# Editing a minibinder against a Thermococcus PepSY domain-containing protein

Our target is a PepSY domain-containing protein from Thermococcus.

Target sequence: MKITRIKPLYIPENQEKVKEVYYPVWIYVFSYVVKRRIFGDIKGNIIVLVDGINQKGYLADIFPEIEEIHVIDNKAKILEPQISDEKSEEIAKDRAEALLFRKYAYLKFTYQLTQKAFTYKLFWARKEENKYFLMDSITGEEIEVLPYEGHERK

Starting binder: MSKRQRDAYAFLFTVMRRLRRLMRKAKKGKLTEEERKEMESLKKYMEMIVRMLKSFVGDDDDQ

Predicted starting complex, target first:
């Protein structure tokens, strides 16, 4: 099965013990123009990453490198997005507008979606004894995933 | 890597930290209605992640 992913920067040494968790992400580029009377227009780009499960948009400095890969069924789990493509784009637009309003208050601006991609972020998953760990493939940070302890009955 | 770029890629880790903070605040009885809704949403999300990890990574050992 073929998917795209944000190219990992950290790869564990012992890959036999790890599995791949693919997390749904949208990436948007908005090109904008800010009108000024005296000094000419300001032009730029805004990059927004939308978390397909948590449903939040995040500003990024760099459009990440994306690669096509073949996934192996028993080593890869592909998480489904919890929002539609349309809802994701709405989240991205709201995030980009918030930045423009904050940065260019009282100025007229326009913006346009100029690039859009749906892809996956890789987390490396492993089990050690009875504990589960995820490693962020971009930063190399590893966190133990603790059991959820919010039982309402007590 | 810049803090902005690092935060943009956190995703799952950000959720785990946010949920833990909301649960602590709930024990003190200080959640707003919006925070309560967010906490319930994040609980469902983390339940899905934990269930997936147990099924996918911790499959039956001998079969």
């Amino acid at each position: 099965m073929k998917i795209t992913r944000i190219k990992p920067l950290y790869i564990p040494e012992n890959q036999e013990k790890v599995k791949e968790v693919y997390y749904p992400v949208w990436i948007y580029v908005f090109s904008y123009v800010v009108k000024r009377r005296i000094f000419g227009d300001i032009k730029g780009n805004i990059i927004v990453l939308v978390d397909g499960i948590n449903q939040k948009g995040y500003l990024a400095d760099i459009f990440p490198e994306i690669e096509e890969i073949h996934v192996i069924d028993n080593k890869a789990k592909i998480l489904e997005p919890q929002i539609s493509d349309e809802k994701s784009e709405e989240i991205a637009k709201d995030r980009a507008e918030a930045l423009l309003f904050r940065k260019y208050a009282y100025l007229k601006f326009t913006y346009q979606l100029t690039q859009k991609a749906f892809t996956y972020k890789l987390f490396w998953a492993r089990k050690e004894e009875n504990k589960y760990f995820l490693m962020d493939s971009i930063t190399g940070e590893e966190i133990e995933v603790l059991p959820y302890e919010g039982h309402e009955r007590k | 890597m810049s803090k902005r770029q690092r935060d943009a890629y956190a995703f799952l880790f950000t959720v785990m930290r946010r949920l833990r903070r909301l649960m602590r605040k709930a024990k003190k009885g200080k959640l707003t209605e919006e925070e309560r809704k967010e906490m319930e949403s994040l609980k469902k999300y983390m339940e899905m992640i934990v269930r997936m990890l147990k099924s996918f990574v911790g499959d039956d050992d001998d079969q």

Every structure and outcome here is a computed prediction, untested by experiment.

## Q5I/R20I/F56V

With Q5I/R20I/F56V in place, the binder is predicted to match the template, our best design so far, which for now remains the starting sequence. In helix 1, Ile5 trades hydrogen bonds to the target's backbone for packing against its Ile62. In helix 3, Val56 keeps only part of phenylalanine's contacts, while position 20 makes no steady contact either way. The contacts don't explain why these losses are tolerated.

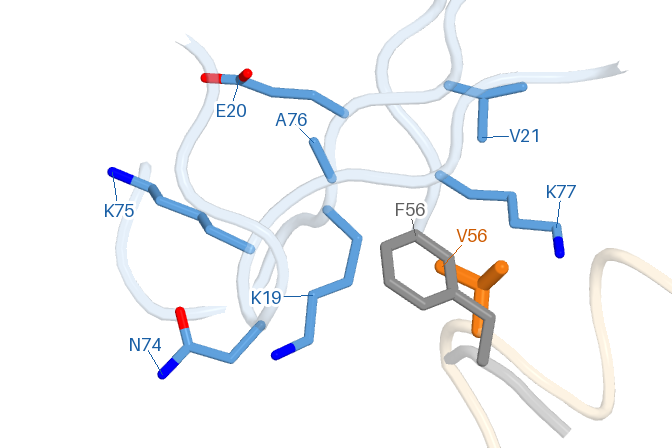
F56V, with the old side chain gray, the new one orange, and target residues, including Lys19 and Lys77, blue. Each close-up shows one of several predicted models, with close polar atoms joined by dashes; the discussion ignores those that don't recur across predictions.

## Y9R/E47V

When Y9R/E47V is modeled, the complex is destabilized. The binder's Tyr9 lies against the target's Leu49, Pro64 and Ile138, whereas arginine reaches only Thr139. Leaving that nonpolar patch probably costs more than Val47 gains by settling against target Tyr148.

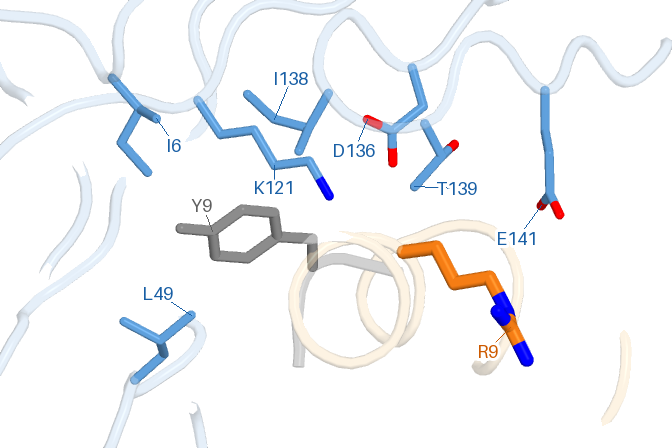
Y9R, with target Leu49, Ile138 and Thr139.

## A8Y/F11E/F56E

Given A8Y/F11E/F56E, we expect greatly diminished binding. This mutant cannot be placed reliably, so we have only the old contacts. Binder Phe11 covers the target's Tyr23, Val25 and Leu49, and Phe56 lies along its Asn74 to Lys77. Charged glutamates may replace those rings poorly, and Tyr8 may crowd target Ala60.

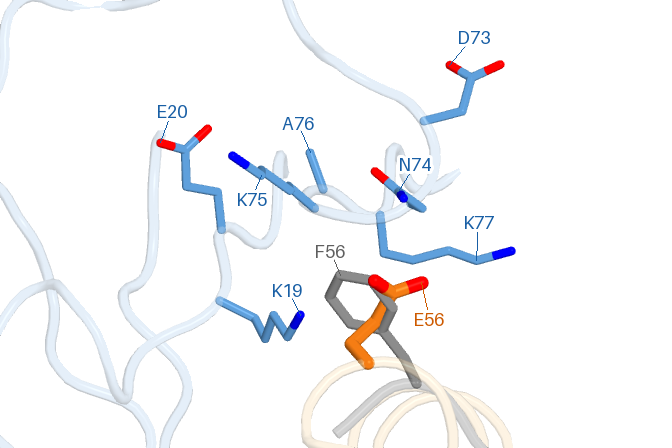
F56E, with target Lys19 and Asp73 through Lys77.

## M23K/L53F

Applied to the template, M23K/L53F is predicted to disfavor binding. Again, the binder's position is uncertain. In the template, Met23 touches target Tyr148, and Leu53 sits among the target's Tyr132, Leu134 and Val145. Either the new charge or the bulkier ring could be responsible.

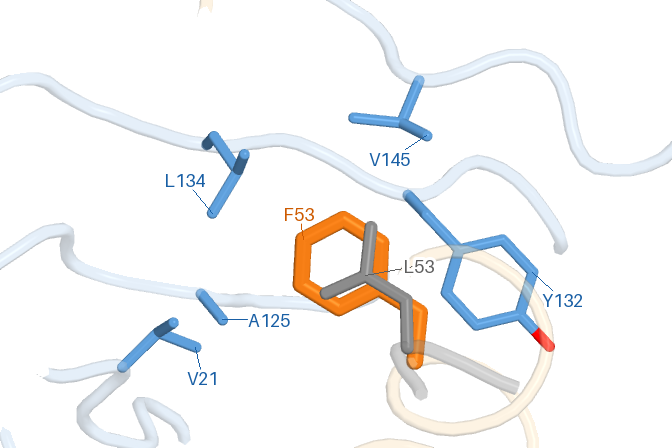
L53F, with target Tyr132, Leu134 and Val145.

## A10G/V50Y

The short version for A10G/V50Y: better predicted binding. In helix 3, Val50 only grazes the target, but tyrosine spreads across its Tyr132, Val145, Leu146 and Pro147. Binder position 10 makes little contact before or after, so the ring is the likelier contributor, though this mutant doesn't separate them. We carry both edits forward.

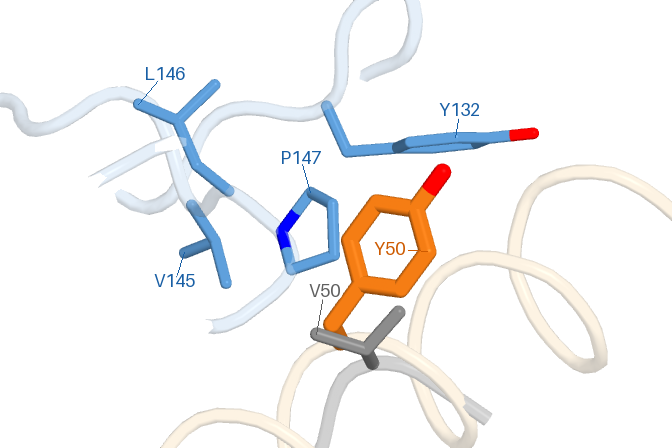
V50Y, with target Tyr132 and Val145 through Pro147.

## M16V/E47N

As for M16V/E47N, the design ends up binding better in the prediction. In helix 2, Val16 keeps methionine's contact with target Ile143. In helix 3, Asn47 still leans on target Tyr148 and adds a hydrogen bond to its backbone. That may help, since an amide can donate a hydrogen bond where charged glutamate cannot. Both edits join the template.

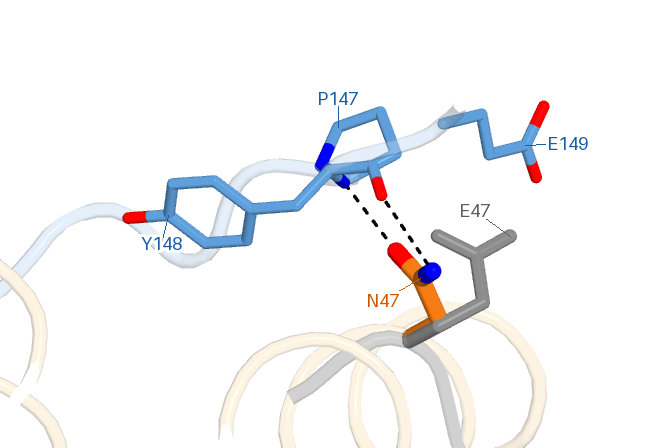
E47N, with target Pro147, Tyr148 and Glu149.

## F56A/D60F

With F56A/D60F in place, the binder is predicted to underperform the template. Of the ring's target contacts, Ala56 retains only Lys77. In the binder's tail, Phe60 rests along target Lys17 to Lys19 but gives up aspartate's salt bridge to Lys19. Either loss could matter.

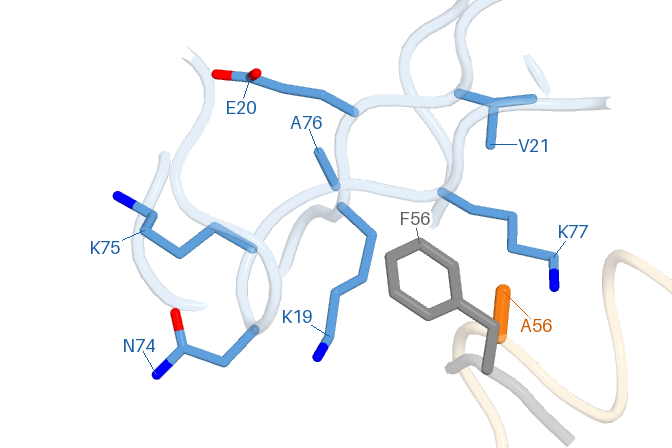
F56A, with target Lys19, Val21 and Lys77.

## K43I/Y50V

When we model K43I/Y50V, the complex is less stable. Binder Ile43 touches target Tyr148, as lysine does. Returning to Val50, however, loses the target's Tyr132 and Val145, which supports the idea that this position needs a longer reach.

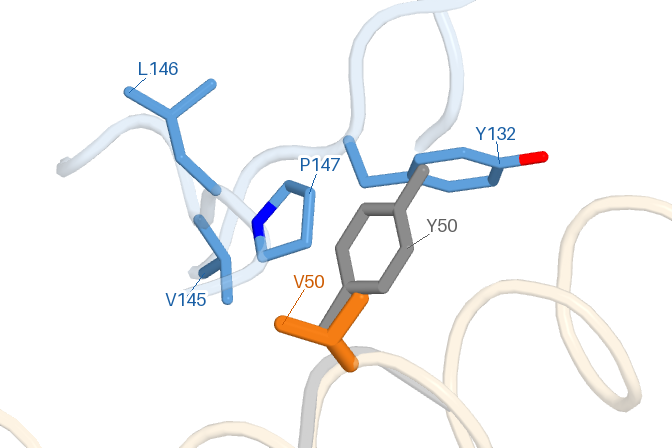
Y50V, with target Tyr132 and Val145 through Pro147.

## M48V/Y50F

Given M48V/Y50F, we expect diminished binding. Binder Phe50 keeps all of tyrosine's packing partners, while the shorter Val48 loses touch with target Ile53. The cost could come from that gap or from the missing hydroxyl, although Tyr50 shows no hydrogen bond to the target.

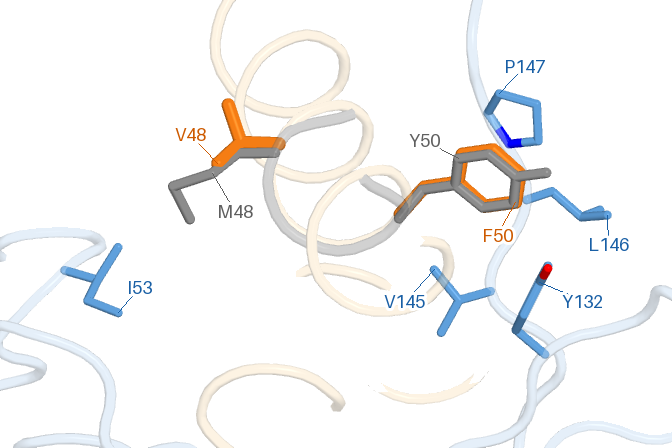
M48V/Y50F, with target Ile53, Tyr132 and Val145.

## F11N/L12I/F13M

Applied to the template, F11N/L12I/F13M is predicted to favor binding. Asn11, in the loop before helix 2, gives up the target's Val25 and Leu49 but hydrogen-bonds to its Asp51, plausibly suiting that carboxylate better than a ring does. Binder Ile12 adds target Tyr23, and flexible Met13 picks up target Leu134 while keeping most of phenylalanine's contacts. All three go forward, with no way to divide the credit.

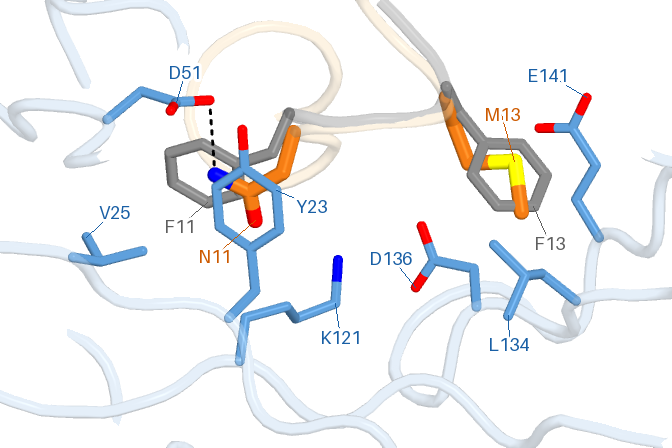
F11N/F13M, with target Tyr23, Asp51 and Leu134.

## Q5M/G10K

The short version for Q5M/G10K: much worse predicted binding. Binder Met5 rests against the target's Ile62 and Pro64 but loses glutamine's hydrogen bonds to the target backbone. The earlier Ile5 mutant loses those too without falling behind, so suspicion turns to Lys10. It scarcely meets the target, though, and the contacts leave the cause open.

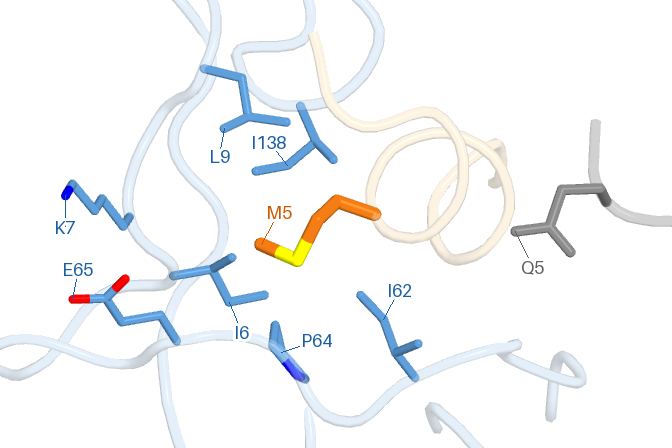
Q5M, with the old binder overlaid on the new pose beside target Ile62 and Pro64.

## N11L/M13K

As for N11L/M13K, predicted binding ends up about the same, and the template stays. Binder Leu11 exchanges the hydrogen bond to target Asp51 for extra packing, including against Val25. Binder Lys13 sheds most of methionine's packing but takes over the salt bridge to target Glu141 from the binder's Arg17. These trades may simply cancel.

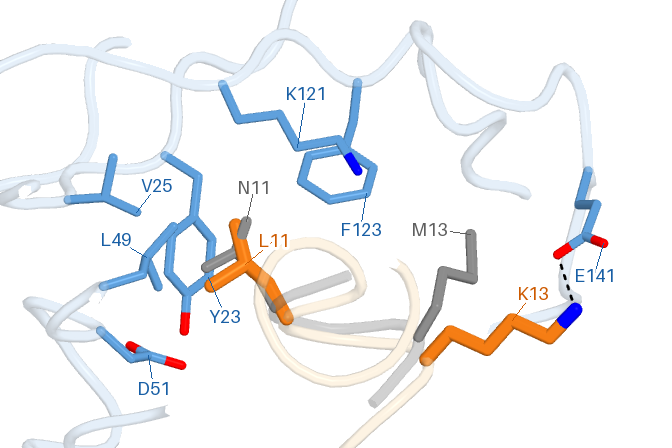
N11L/M13K, with target Val25, Asp51 and Glu141.

## M13L/Y45F/F56Y

With M13L/Y45F/F56Y in place, the binder is expected to trail the template. Leu13 loses the target's Leu134 and Met135, and binder Phe45 lacks the hydroxyl that bonds to target Tyr23. Binder Tyr56 adds hydrogen bonds to the target backbone at Glu20, Lys75 and Lys77, but any benefit appears too small to compensate.

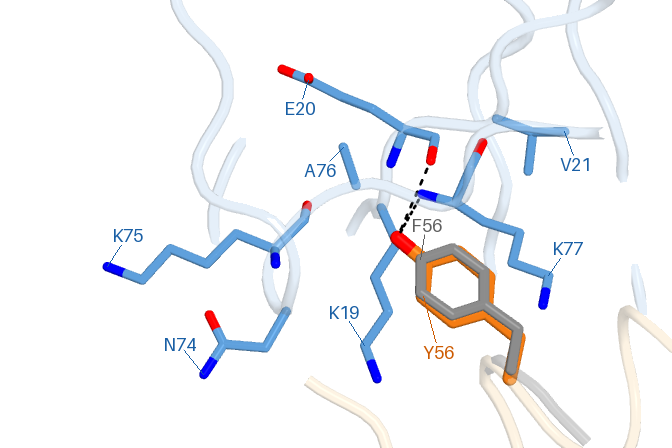
F56Y, with target Glu20, Lys75 and Lys77.

## R17F/K43T

When R17F/K43T is modeled, the complex is strongly destabilized. In helix 2, Phe17 forfeits the salt bridge to target Glu141 and finds no lasting partner. Binder Thr43 keeps target Tyr148 and adds His151, so the lost charge pair seems the likelier cause. Farther away, the binder's Gln5 also loses its bonds to the target backbone.

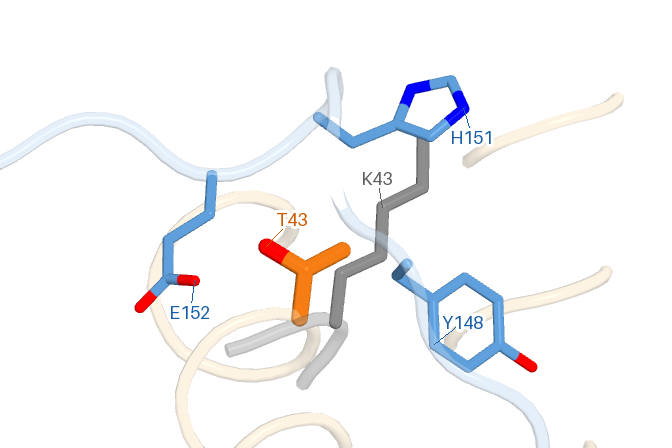
K43T, with target Tyr148, His151 and Glu152.

## R17V/F56L

Given R17V/F56L, we expect weaker binding. Binder Val17 likewise cannot pair with target Glu141. Leu56 loses the target's Val21, Lys75 and Ala76, along with the backbone hydrogen bond to Lys19. Since the earlier Val56 mutant tolerates similar losses, the salt bridge is again the stronger suspect.

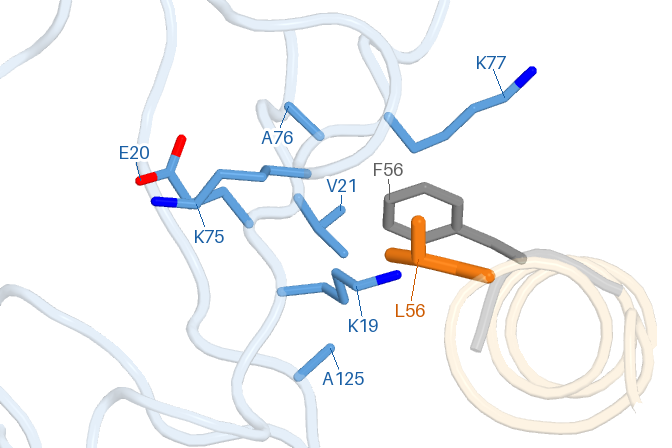
F56L, with target Lys19, Val21 and Lys75 through Lys77.

## A8W/Y45I

Applied to the template, A8W/Y45I disfavors binding in the model. Binder Trp8 leaves target Ala60 for a nonpolar patch including Ile6, Leu49 and Pro64. Meanwhile the binder's Met1, Ser2 and Arg4 lose contacts, suggesting that the bulk displaces helix 1. Ile45 also gives up the hydrogen bond to target Tyr23.

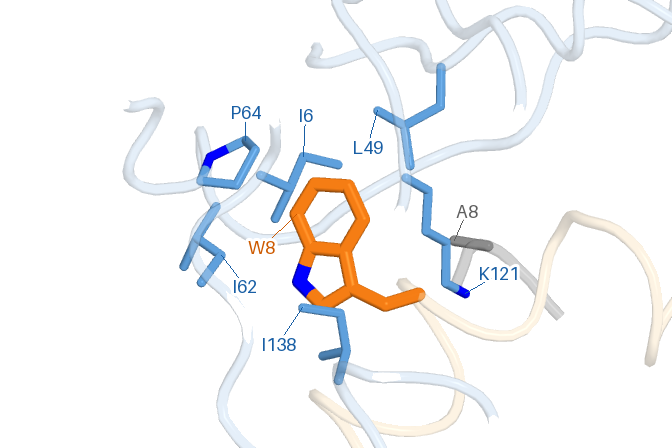
A8W, with the old binder overlaid on the new pose beside target Ile6, Leu49 and Pro64.

## G10Q/L19D

The short version for G10Q/L19D: much weaker predicted binding. Asp19, in helix 2, still meets target Tyr148, but a carboxylate probably suits that ring less than leucine does. Binder Gln10 only brushes the target, yet neighboring Tyr9 and Asn11 lose contacts, so a longer side chain may disturb the end of helix 1.

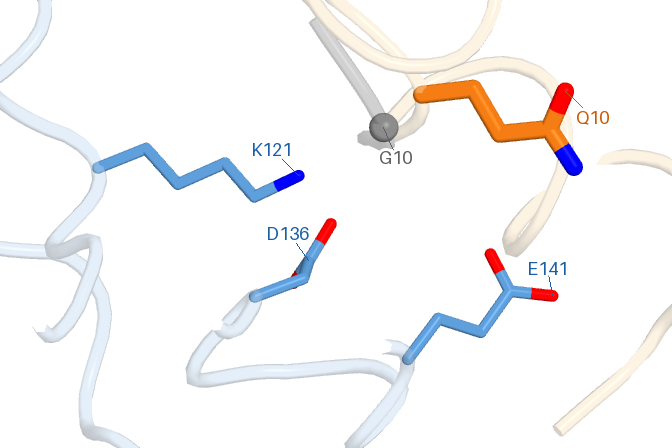
G10Q, with target Lys121, Asp136 and Glu141.

## A10G/F11N/L12I/F13M/M16V/E47N/V50Y

Our best design carries these seven edits and is predicted to bind far better than the start, with a confidently modeled interface.

Final binder: MSKRQRDAYGNIMTVVRRLRRLMRKAKKGKLTEEERKEMESLKKYMNMIYRMLKSFVGDDDDQ

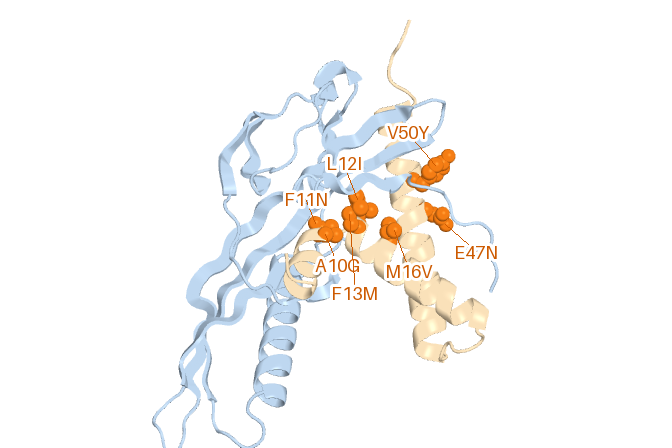
The final complex, with the target pale blue, the binder pale orange, and side chains that differ from the start as orange spheres.

So what does this target want? Our edits all come in groups, so each preference is an inference. In binder helix 1, the predictions favor a small Ala8, an aromatic Tyr9 against target Leu49 and Pro64, and glycine at position 10. Next they favor Asn11 bonded to target Asp51, with nonpolar Ile12 and Met13 on the target's Phe123 and Leu134, although Leu11 with Lys13 does about as well. Helix 2 should offer a positive charge to target Glu141 and a nonpolar Leu19 to target Tyr148.

In binder helix 3, the predictions favor hydrogen bonds from Tyr45 to target Tyr23 and from Asn47 to the backbone of target Tyr148. They also favor Tyr50 and Leu53 covering the target's Tyr132 and Val145. Phenylalanine is the safest choice at binder position 56, though one valine mutant holds level.

They argue against bulk at binder positions 8 and 10, arginine at 9, acidic residues in place of nonpolar contacts, and leaving target Glu141 without a charged partner.